# Reading a binding site around M37: a minibinder against a DUF5666 domain protein

The most distinctive residue of this site is the target's M37, a flexible, hydrophobic methionine on a strand. Around it lie strand residues L33, N34, S39 and T88 to N92, the acidic loop residue E36, and a loop running from A122 to K132 that is rich in prolines and carries one acid, D125. The target is a DUF5666 domain-containing protein from unclassified Devosia. Nobody has made or tested any of these proteins: the structures are computed, and so is every effect on binding.

Target sequence: MRLIPATLALCLVSGAALAQELAPLNDLAACRLNSEMVSLTFSYEGGACEQTGNGSVDLVESGTATVTIPIVSTADVCTMQAVKVTHTGAINAVAEVSALDVQLVSPGGEVQAEGKVDIAPATPDCVPPAPKD

The binder is a 64-residue helical minibinder.

Starting binder sequence: SLSEAFREFFEQYYNRYMEEFQEMSEEELEQAVRDALDYLKGANFGIDFEDALEYMRELRRQNQ

Predicted structure:
Amino acid sequence: MRLIPATLALCLVSGAALAQELAPLNDLAACRLNSEMVSLTFSYEGGACEQTGNGSVDLVESGTATVTIPIVSTADVCTMQAVKVTHTGAINAVAEVSALDVQLVSPGGEVQAEGKVDIAPATPDCVPPAPKD
Amino acid sequence: SLSEAFREFFEQYYNRYMEEFQEMSEEELEQAVRDALDYLKGANFGIDFEDALEYMRELRRQNQ
């Protein structure tokens, strides 16, 4: 009696697990801009025709904001080259939020990478890159 | 309000890079404001480019 349910679940789980390794978010950093805004920066290995879109806060729980960053395709046809894709942008997060749980989401809606980062306190250096960059 | 938070952002940004902002042409300032608004899009609730540009022009005038 016990073999039928367990056997089926093990086979399906094993196959799915091999297909679901998440990529890392490299150089993941966040800092407080003000009482309403947080700066978020990271990079990842992506396609040559990819960029990131606007971040959004999906859930705030126990001082951690879950943030979704969409990948946006910039062309229908692209080379197969892997490149470093960089995200730098602000998100809306109230002062009580002290950490971000960041999820990078493919155009199909699948989480492709994730990472957690503590929000560094506000400093004058917590701003966009210098102008004329 | 988000308007206050955006003014604080632009004041901090200008003050951090004051020498660069003071030396910019008008075209360079316009591009810098567009880049800043792109950076803010995740927290932006529709701040107008012309309003942001005029605020940055005012900051530049105040710090001459």

In the starting model, binder residues F6, L40 and A43 pack on M37. Binder Y39 lies against the T88–A90 strand, while Y13 and Y17 cover the prolines. Binder R16 forms a salt bridge with D125, and the backbone of binder A5 hydrogen-bonds to N34.

## Helix 1 and helix 3 over the central strands

The first variant, Q12R + Y39F, is a better predicted binder than the start and becomes the current lead. Binder Q12 makes only marginal contact with L33 and V127; R12 hydrogen-bonds to the backbone of L33. At position 39 the tyrosine's hydrogen bond to target S39 disappears, but the phenylalanine still packs on S39, T88, G89, A90 and P128, adds L33, and keeps its backbone pairing with A90. The ring's packing probably matters more here than the hydroxyl, though the two swaps are not separated.

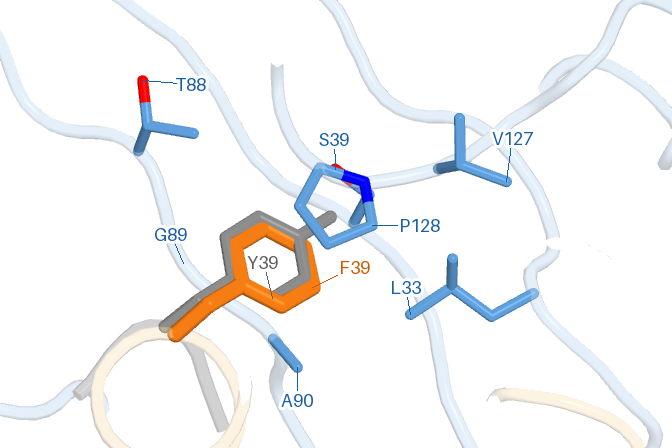
Y39F, with the old side chain in gray, the new one in orange and target residues including L33, S39, T88, A90 and P128 in blue. Each close-up shows one of several predicted models, with close polar atoms joined by dashes; some don't hold up in repeat predictions, and the text doesn't count them.

Next comes F6V + F45M, which is predicted to stabilize the complex and replaces the current lead. Binder F6 packs on M37, whereas V6 has no lasting contact with the target. Binder F45 only grazes N92, while M45 reaches M37. The new methionine may make up for the contact lost at position 6, but that accounts for a balance rather than a gain, so the contacts leave part of the improvement unexplained.

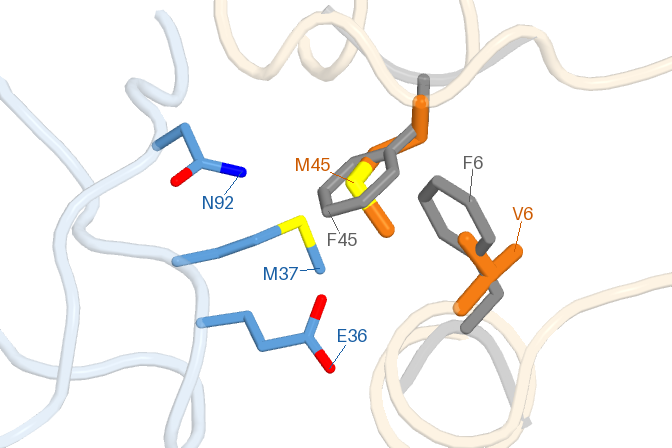
F6V and F45M beside target residues E36, M37 and N92.

## The proline loop and the M37 strand

Y13I + A43M is predicted to destabilize the complex severely, so the current lead stands. Binder Y13 packs on V127, P128 and P131 and hydrogen-bonds to the backbone of P129; I13 keeps only P128. At position 43, the methionine holds the alanine's packing on M37, A90 and I91 and adds N92, but the backbone pairing with A90 is lost. The shrunken contact at 13 is the likelier cause, since isoleucine has neither a ring nor a hydroxyl.

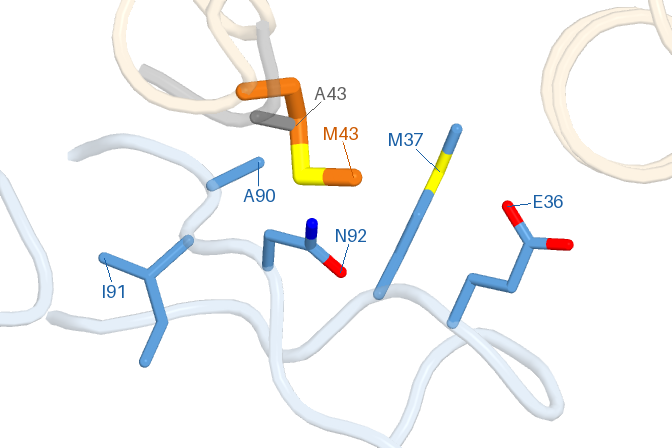
A43M near target residues E36, M37, A90, I91 and N92.

Y17V + A43Y leaves predicted binding about level, and the current lead is kept. Binder Y17 packs on V127, P129, A130 and P131, and V17 retains only P131. Y43 gives up contact with A90 and I91 but packs on E36, M37 and N92 and hydrogen-bonds to E36. Elsewhere, binder R16 loses its salt bridge with D125. The larger, partly polar tyrosine at 43 may be offsetting losses along the loop.

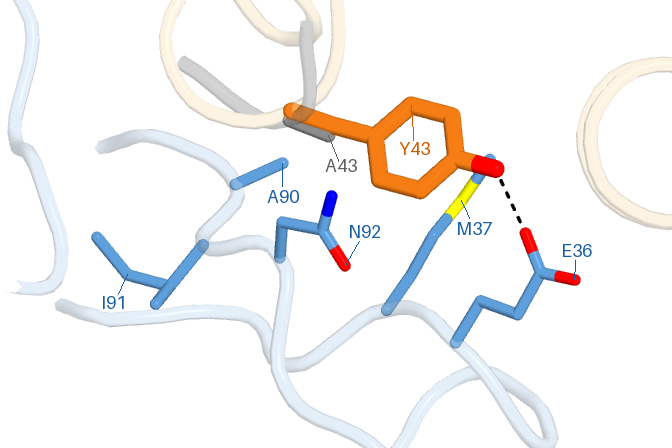
A43Y near target residues E36, M37, A90, I91 and N92.

With F9Y + F21A, the prediction is again roughly neutral, and nothing is carried forward. Y9 packs on L33, M37 and P128 just as F9 does, so the added hydroxyl seems to be tolerated. A21 loses the phenylalanine's packing on P131. The R16–D125 salt bridge also goes, while binder R12 gains contacts with C126 and P128.

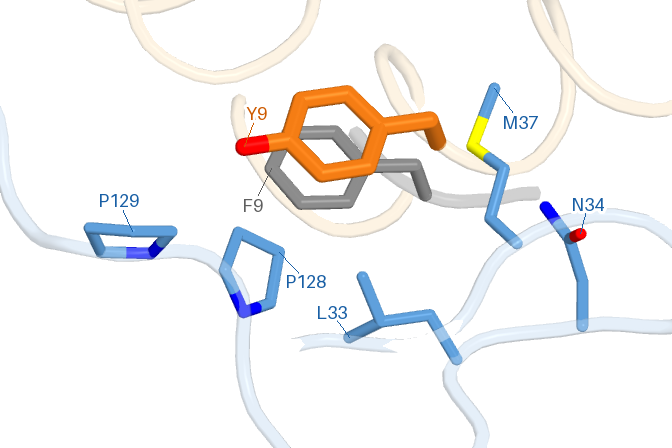
F9Y beside target residues L33, N34, M37, P128 and P129.

F9H + Y13K is a far poorer predicted binder, and the current lead remains. The model does not place this variant reliably on the target, so its new contacts cannot be read. What is at stake is clear from the lead: F9 on L33, M37 and P128, and Y13 on V127, P128 and P131. Lysine at 13, like isoleucine before it, lacks the aromatic ring that covers the prolines, which may contribute to the drop.

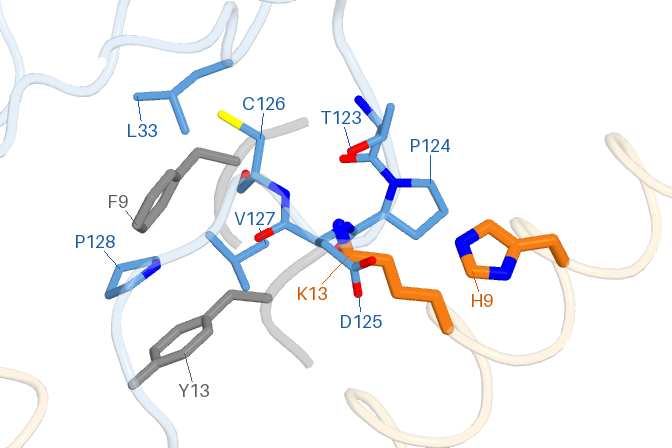
F9H and Y13K laid onto the earlier design's pose, with target residues including L33, D125, V127 and P128.

## The N34–E36 corner

A5S + E8Q makes little predicted difference, and the current lead is unchanged. The backbone of residue 5 still hydrogen-bonds to N34, and S5 adds a side-chain hydrogen bond to E36 while still packing on it. Binder position 8 only brushes N34, as glutamate or as glutamine. A small polar group at 5 appears compatible with this corner without bringing a visible benefit.

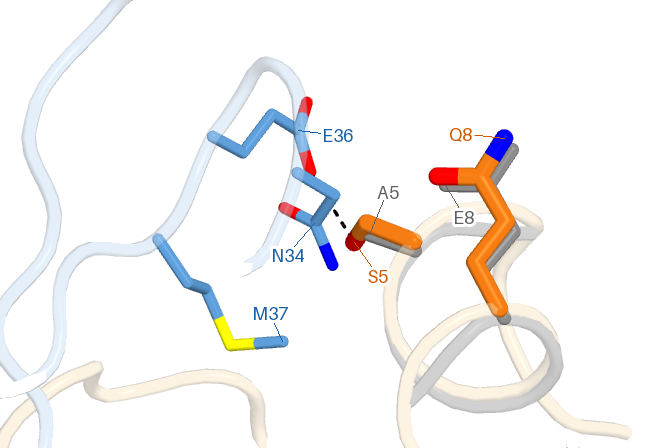
A5S and E8Q near target residues N34, E36 and M37.

A5R + A43G is predicted to destabilize the complex, so it is not kept. R5 looks favorable by itself: it preserves the backbone bond to N34 and forms a salt bridge with E36. G43, however, loses the alanine's contacts with M37, A90 and I91, and binder residues F9 and L40 also come away from M37. The lost hydrophobic contact around M37 probably outweighs the new charge pair.

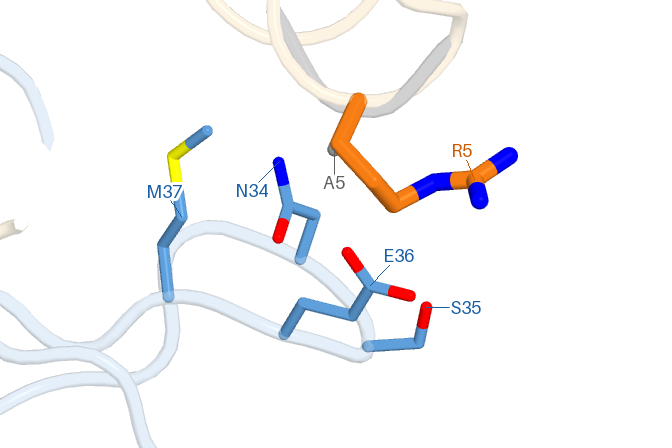
A5R near target residues N34, S35, E36 and M37.

## The T88–A90 strand and the L33 side

R12Y + F39R is a much poorer predicted binder, leaving the current lead in place. Y12 packs on V127 but gives up the arginine's hydrogen bonds to the backbone of L33 and T123. R39 abandons the phenylalanine's contacts with L33, S39, T88, G89 and A90 and packs on P129 instead. Binder R16 also loses D125 and V127. A charged side chain is likely a poor replacement for a ring on this strand.

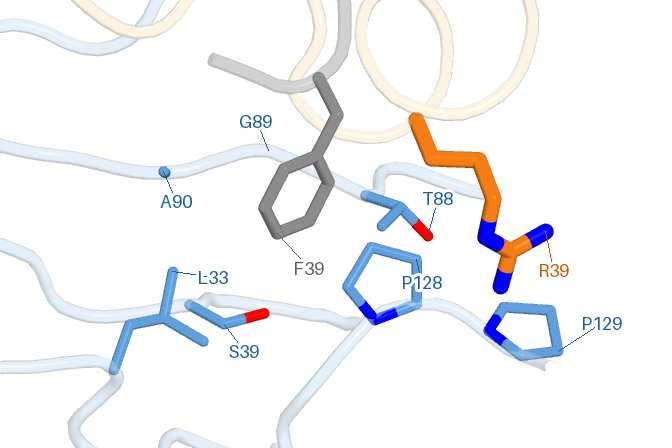
F39R near target residues L33, S39, T88, G89, A90, P128 and P129.

F39T + K41I is also predicted to weaken binding greatly, and the current lead stays. T39 only skims N54, T88, G89 and A90. I41 gains packing on M37, but binder L40 loses its own contact there. Threonine is probably too small to replace the phenylalanine's broad packing, and the new isoleucine does not rescue the variant.

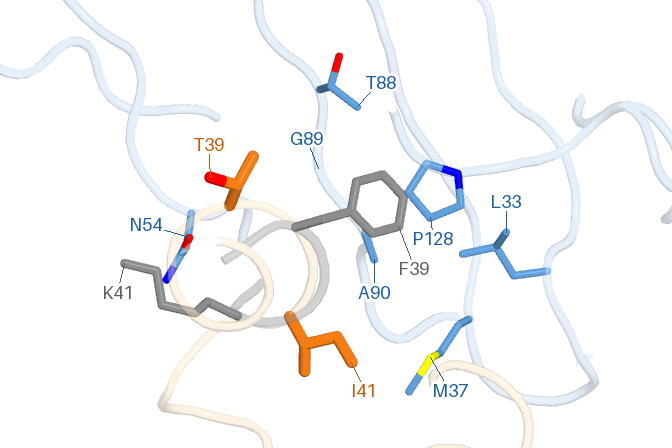
F39T and K41I among target residues L33, M37, N54, T88, G89, A90 and P128.

F9D + E20Q comes out about even with the current lead and is not adopted. D9 keeps M37 but loses L33 and P128, and position 20 barely meets P131 before or after. Binder Y17 also gives up V127 and P129, while R12 gains a hydrogen bond to the backbone of C126. The contacts do not explain why so large a change in side chain costs so little.

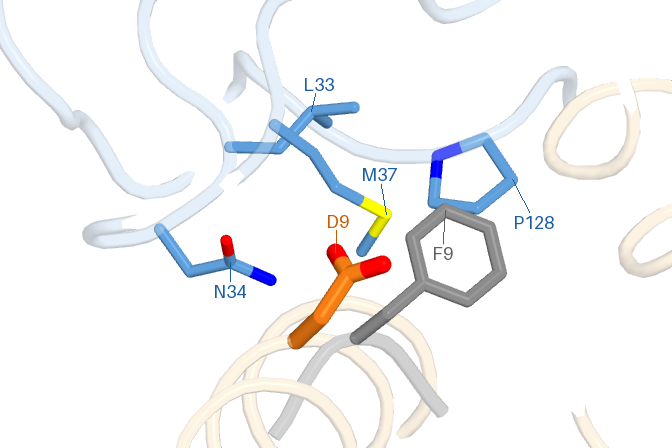
F9D near target residues L33, N34, M37 and P128.

R12K + F39W is predicted to bind about as well as the current lead, which stays. K12 hydrogen-bonds to the backbone of R32, L33, T123 and C126. W39 keeps all of the phenylalanine's packing and its backbone pairing with A90, and adds a hydrogen bond to T88. The strand seems to accept either aromatic side chain.

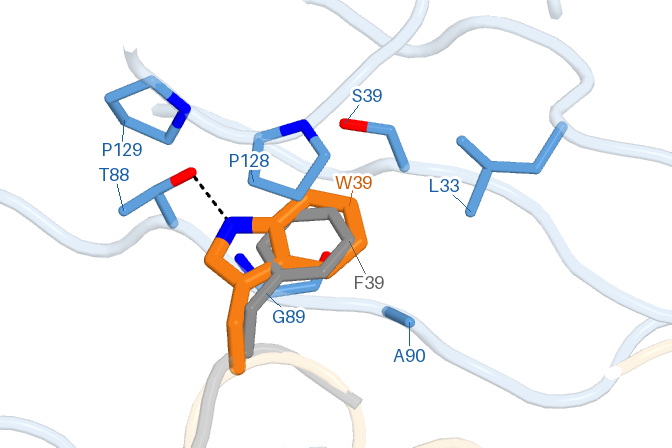
F39W near target residues L33, S39, T88, G89, A90, P128 and P129.

## Helix 3 between M37 and the N54–G55 loop

F21Y + L40I is predicted to be strongly destabilizing, and the current lead is retained. Yet Y21 still packs on P131, and I40 keeps M37 and adds A90. Nearby, binder Y13 loses V127 and F39 loses A90, while Y17 gains hydrogen bonds to the backbone of P128 and A130. These modest shifts do not account for a drop this large.

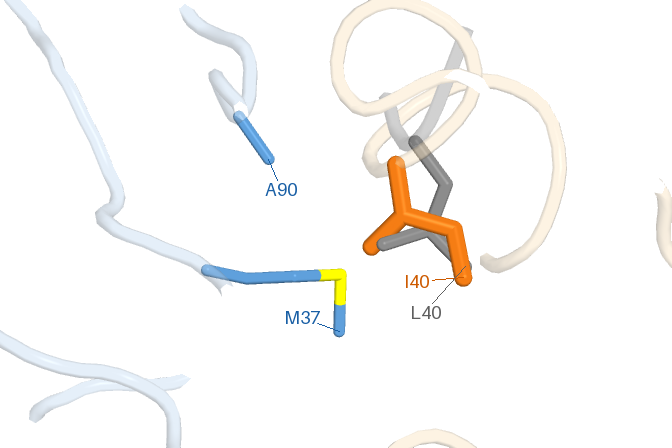
L40I near target residues M37 and A90.

L40Q + G42R is a far worse predicted binder, so the current lead holds. Q40 still packs on M37. R42 replaces the glycine's slight contacts with hydrogen bonds to the backbone of G53 and T88 and packing on H87 and G89, while binder A43 loses M37. Glutamine's polarity may make it a poorer partner than leucine for the methionine, and the arginine's new bonds do not compensate.

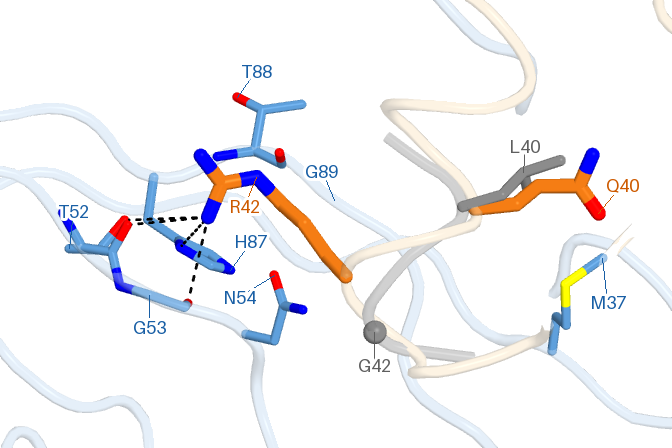
L40Q and G42R among target residues M37, G53, N54, H87, T88 and G89.

G42S + A43M has almost no predicted effect, and the current lead continues. S42 hydrogen-bonds to the backbone of G55 and packs on it. M43 again packs on M37, A90, I91 and N92, without the alanine's backbone pairing with A90. Methionine's hydrophobic packing probably suits this spot well enough, which strengthens the suspicion that Y13I did the damage when A43M appeared earlier.

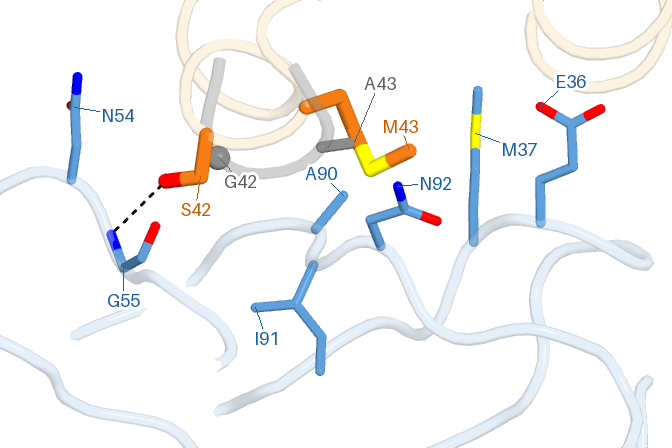
G42S and A43M near target residues M37, N54, G55, A90, I91 and N92.

## The A122–V127 loop

R12M + D38N is predicted to be neutral, and the current lead remains. M12 trades the arginine's hydrogen bonds to the backbone of L33 and T123 for packing on L33 and V127. Position 38 touches nothing on the target in either form. Hydrophobic packing may therefore stand in for polar contact at position 12.

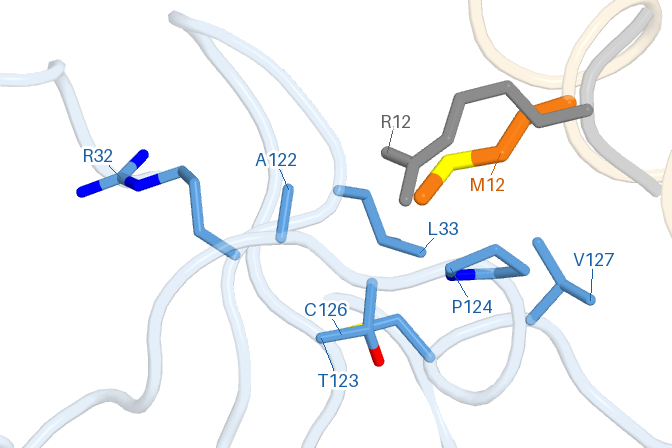
R12M near target residues including L33, T123, P124, C126 and V127.

R12M + D48S tells much the same story: predicted binding barely moves, and the swaps are not carried forward. M12 makes the same exchange, and position 48 has no target contact before or after. Binder F9 and A43 lose M37, while R16 gains P124. With a different partner swap, methionine at 12 again looks tolerable rather than helpful.

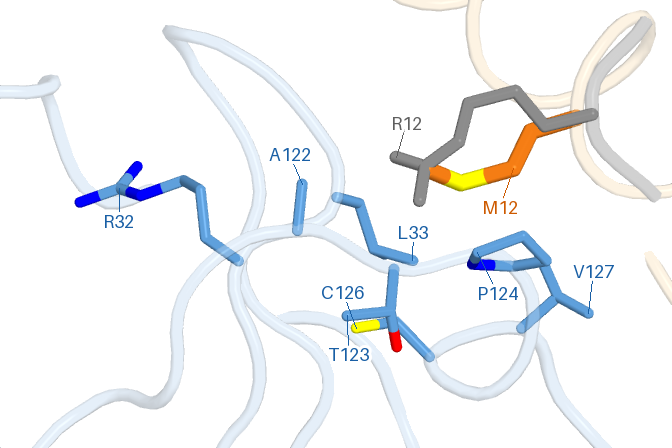
R12M, in its pairing with D48S, near target residues including L33, T123, P124, C126 and V127.

## From E36 and M37 back to the central strand

A43Y + M45A is predicted to stabilize the complex and becomes the current lead. Y43 packs on E36, M37 and N92 and hydrogen-bonds to E36, giving up the alanine's contacts with A90 and I91. A45 loses the methionine's packing on M37 and only touches N54 lightly. Tyrosine plausibly suits a spot that offers both a hydrophobic methionine and an acid, although the pair does not isolate its effect.

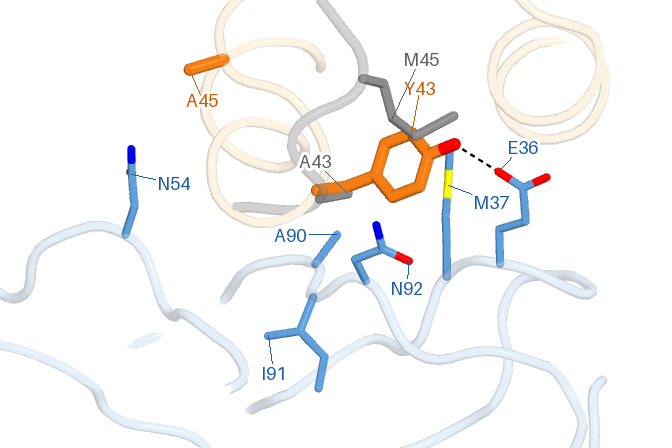
A43Y and M45A among target residues E36, M37, N54, A90, I91 and N92.

E23T + F39M is a poorer predicted binder, so the current lead is not replaced. Position 23 has no target contact in either form, which points toward position 39. M39 keeps the backbone pairing with A90 but loses the side-chain packing on L33, S39, T88, G89 and A90, retaining P128 and adding V127. A flexible methionine probably covers the strand less well than an aromatic ring.

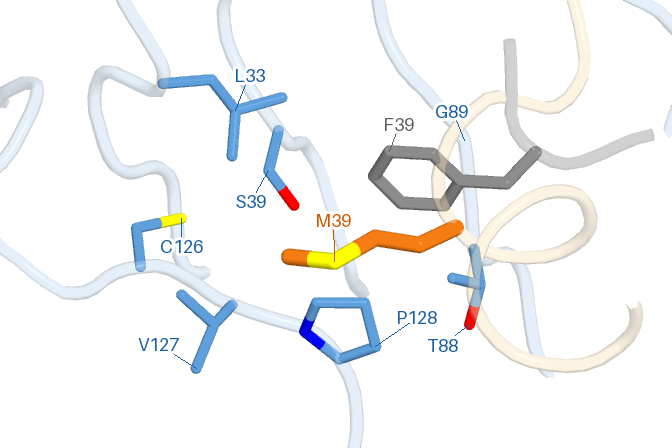
F39M near target residues L33, S39, T88, G89, V127 and P128.

## The complete interface and what it asks for

The best design overall is the one that took in A43Y + M45A. It differs from the start by F6V, Q12R, Y39F, A43Y and F45A, and is a far better predicted binder.

Final binder sequence: SLSEAVREFFERYYNRYMEEFQEMSEEELEQAVRDALDFLKGYNAGIDFEDALEYMRELRRQNQ

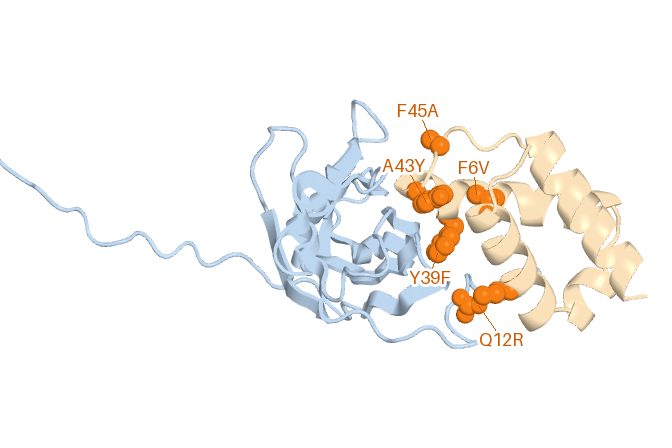
The whole final complex, with the target in pale blue, the binder in pale orange and the side chains that differ from the start as orange spheres.

The predictions favor an aromatic side chain at binder position 39, against L33 and the T88–A90 strand. Phenylalanine and tryptophan both serve; arginine, threonine and methionine all appear in weaker variants. They also favor keeping Y13 on the proline loop, since both variants that replace it fall sharply, though each carries a second swap.

Around M37, leucine at position 40 looks worth keeping: both variants that change it do far worse, again in company with other swaps. Position 43 suits tyrosine, which meets E36 as well as M37; methionine seems tolerated, and glycine is best avoided.

Position 12 accepts arginine, lysine or methionine, while tyrosine appears only in a failing pair. Position 9 is surprisingly permissive, at least toward tyrosine and aspartate. At position 5, serine is tolerated, and arginine's salt bridge with E36 does not rescue its variant. R16 is never changed, so its salt bridge with D125 is a sensible feature to preserve rather than a tested requirement.

The broader lesson is to secure hydrophobic and aromatic packing on M37, the central strand and the prolines first. In these predictions, new hydrogen bonds or charge pairs rarely make up for losing it.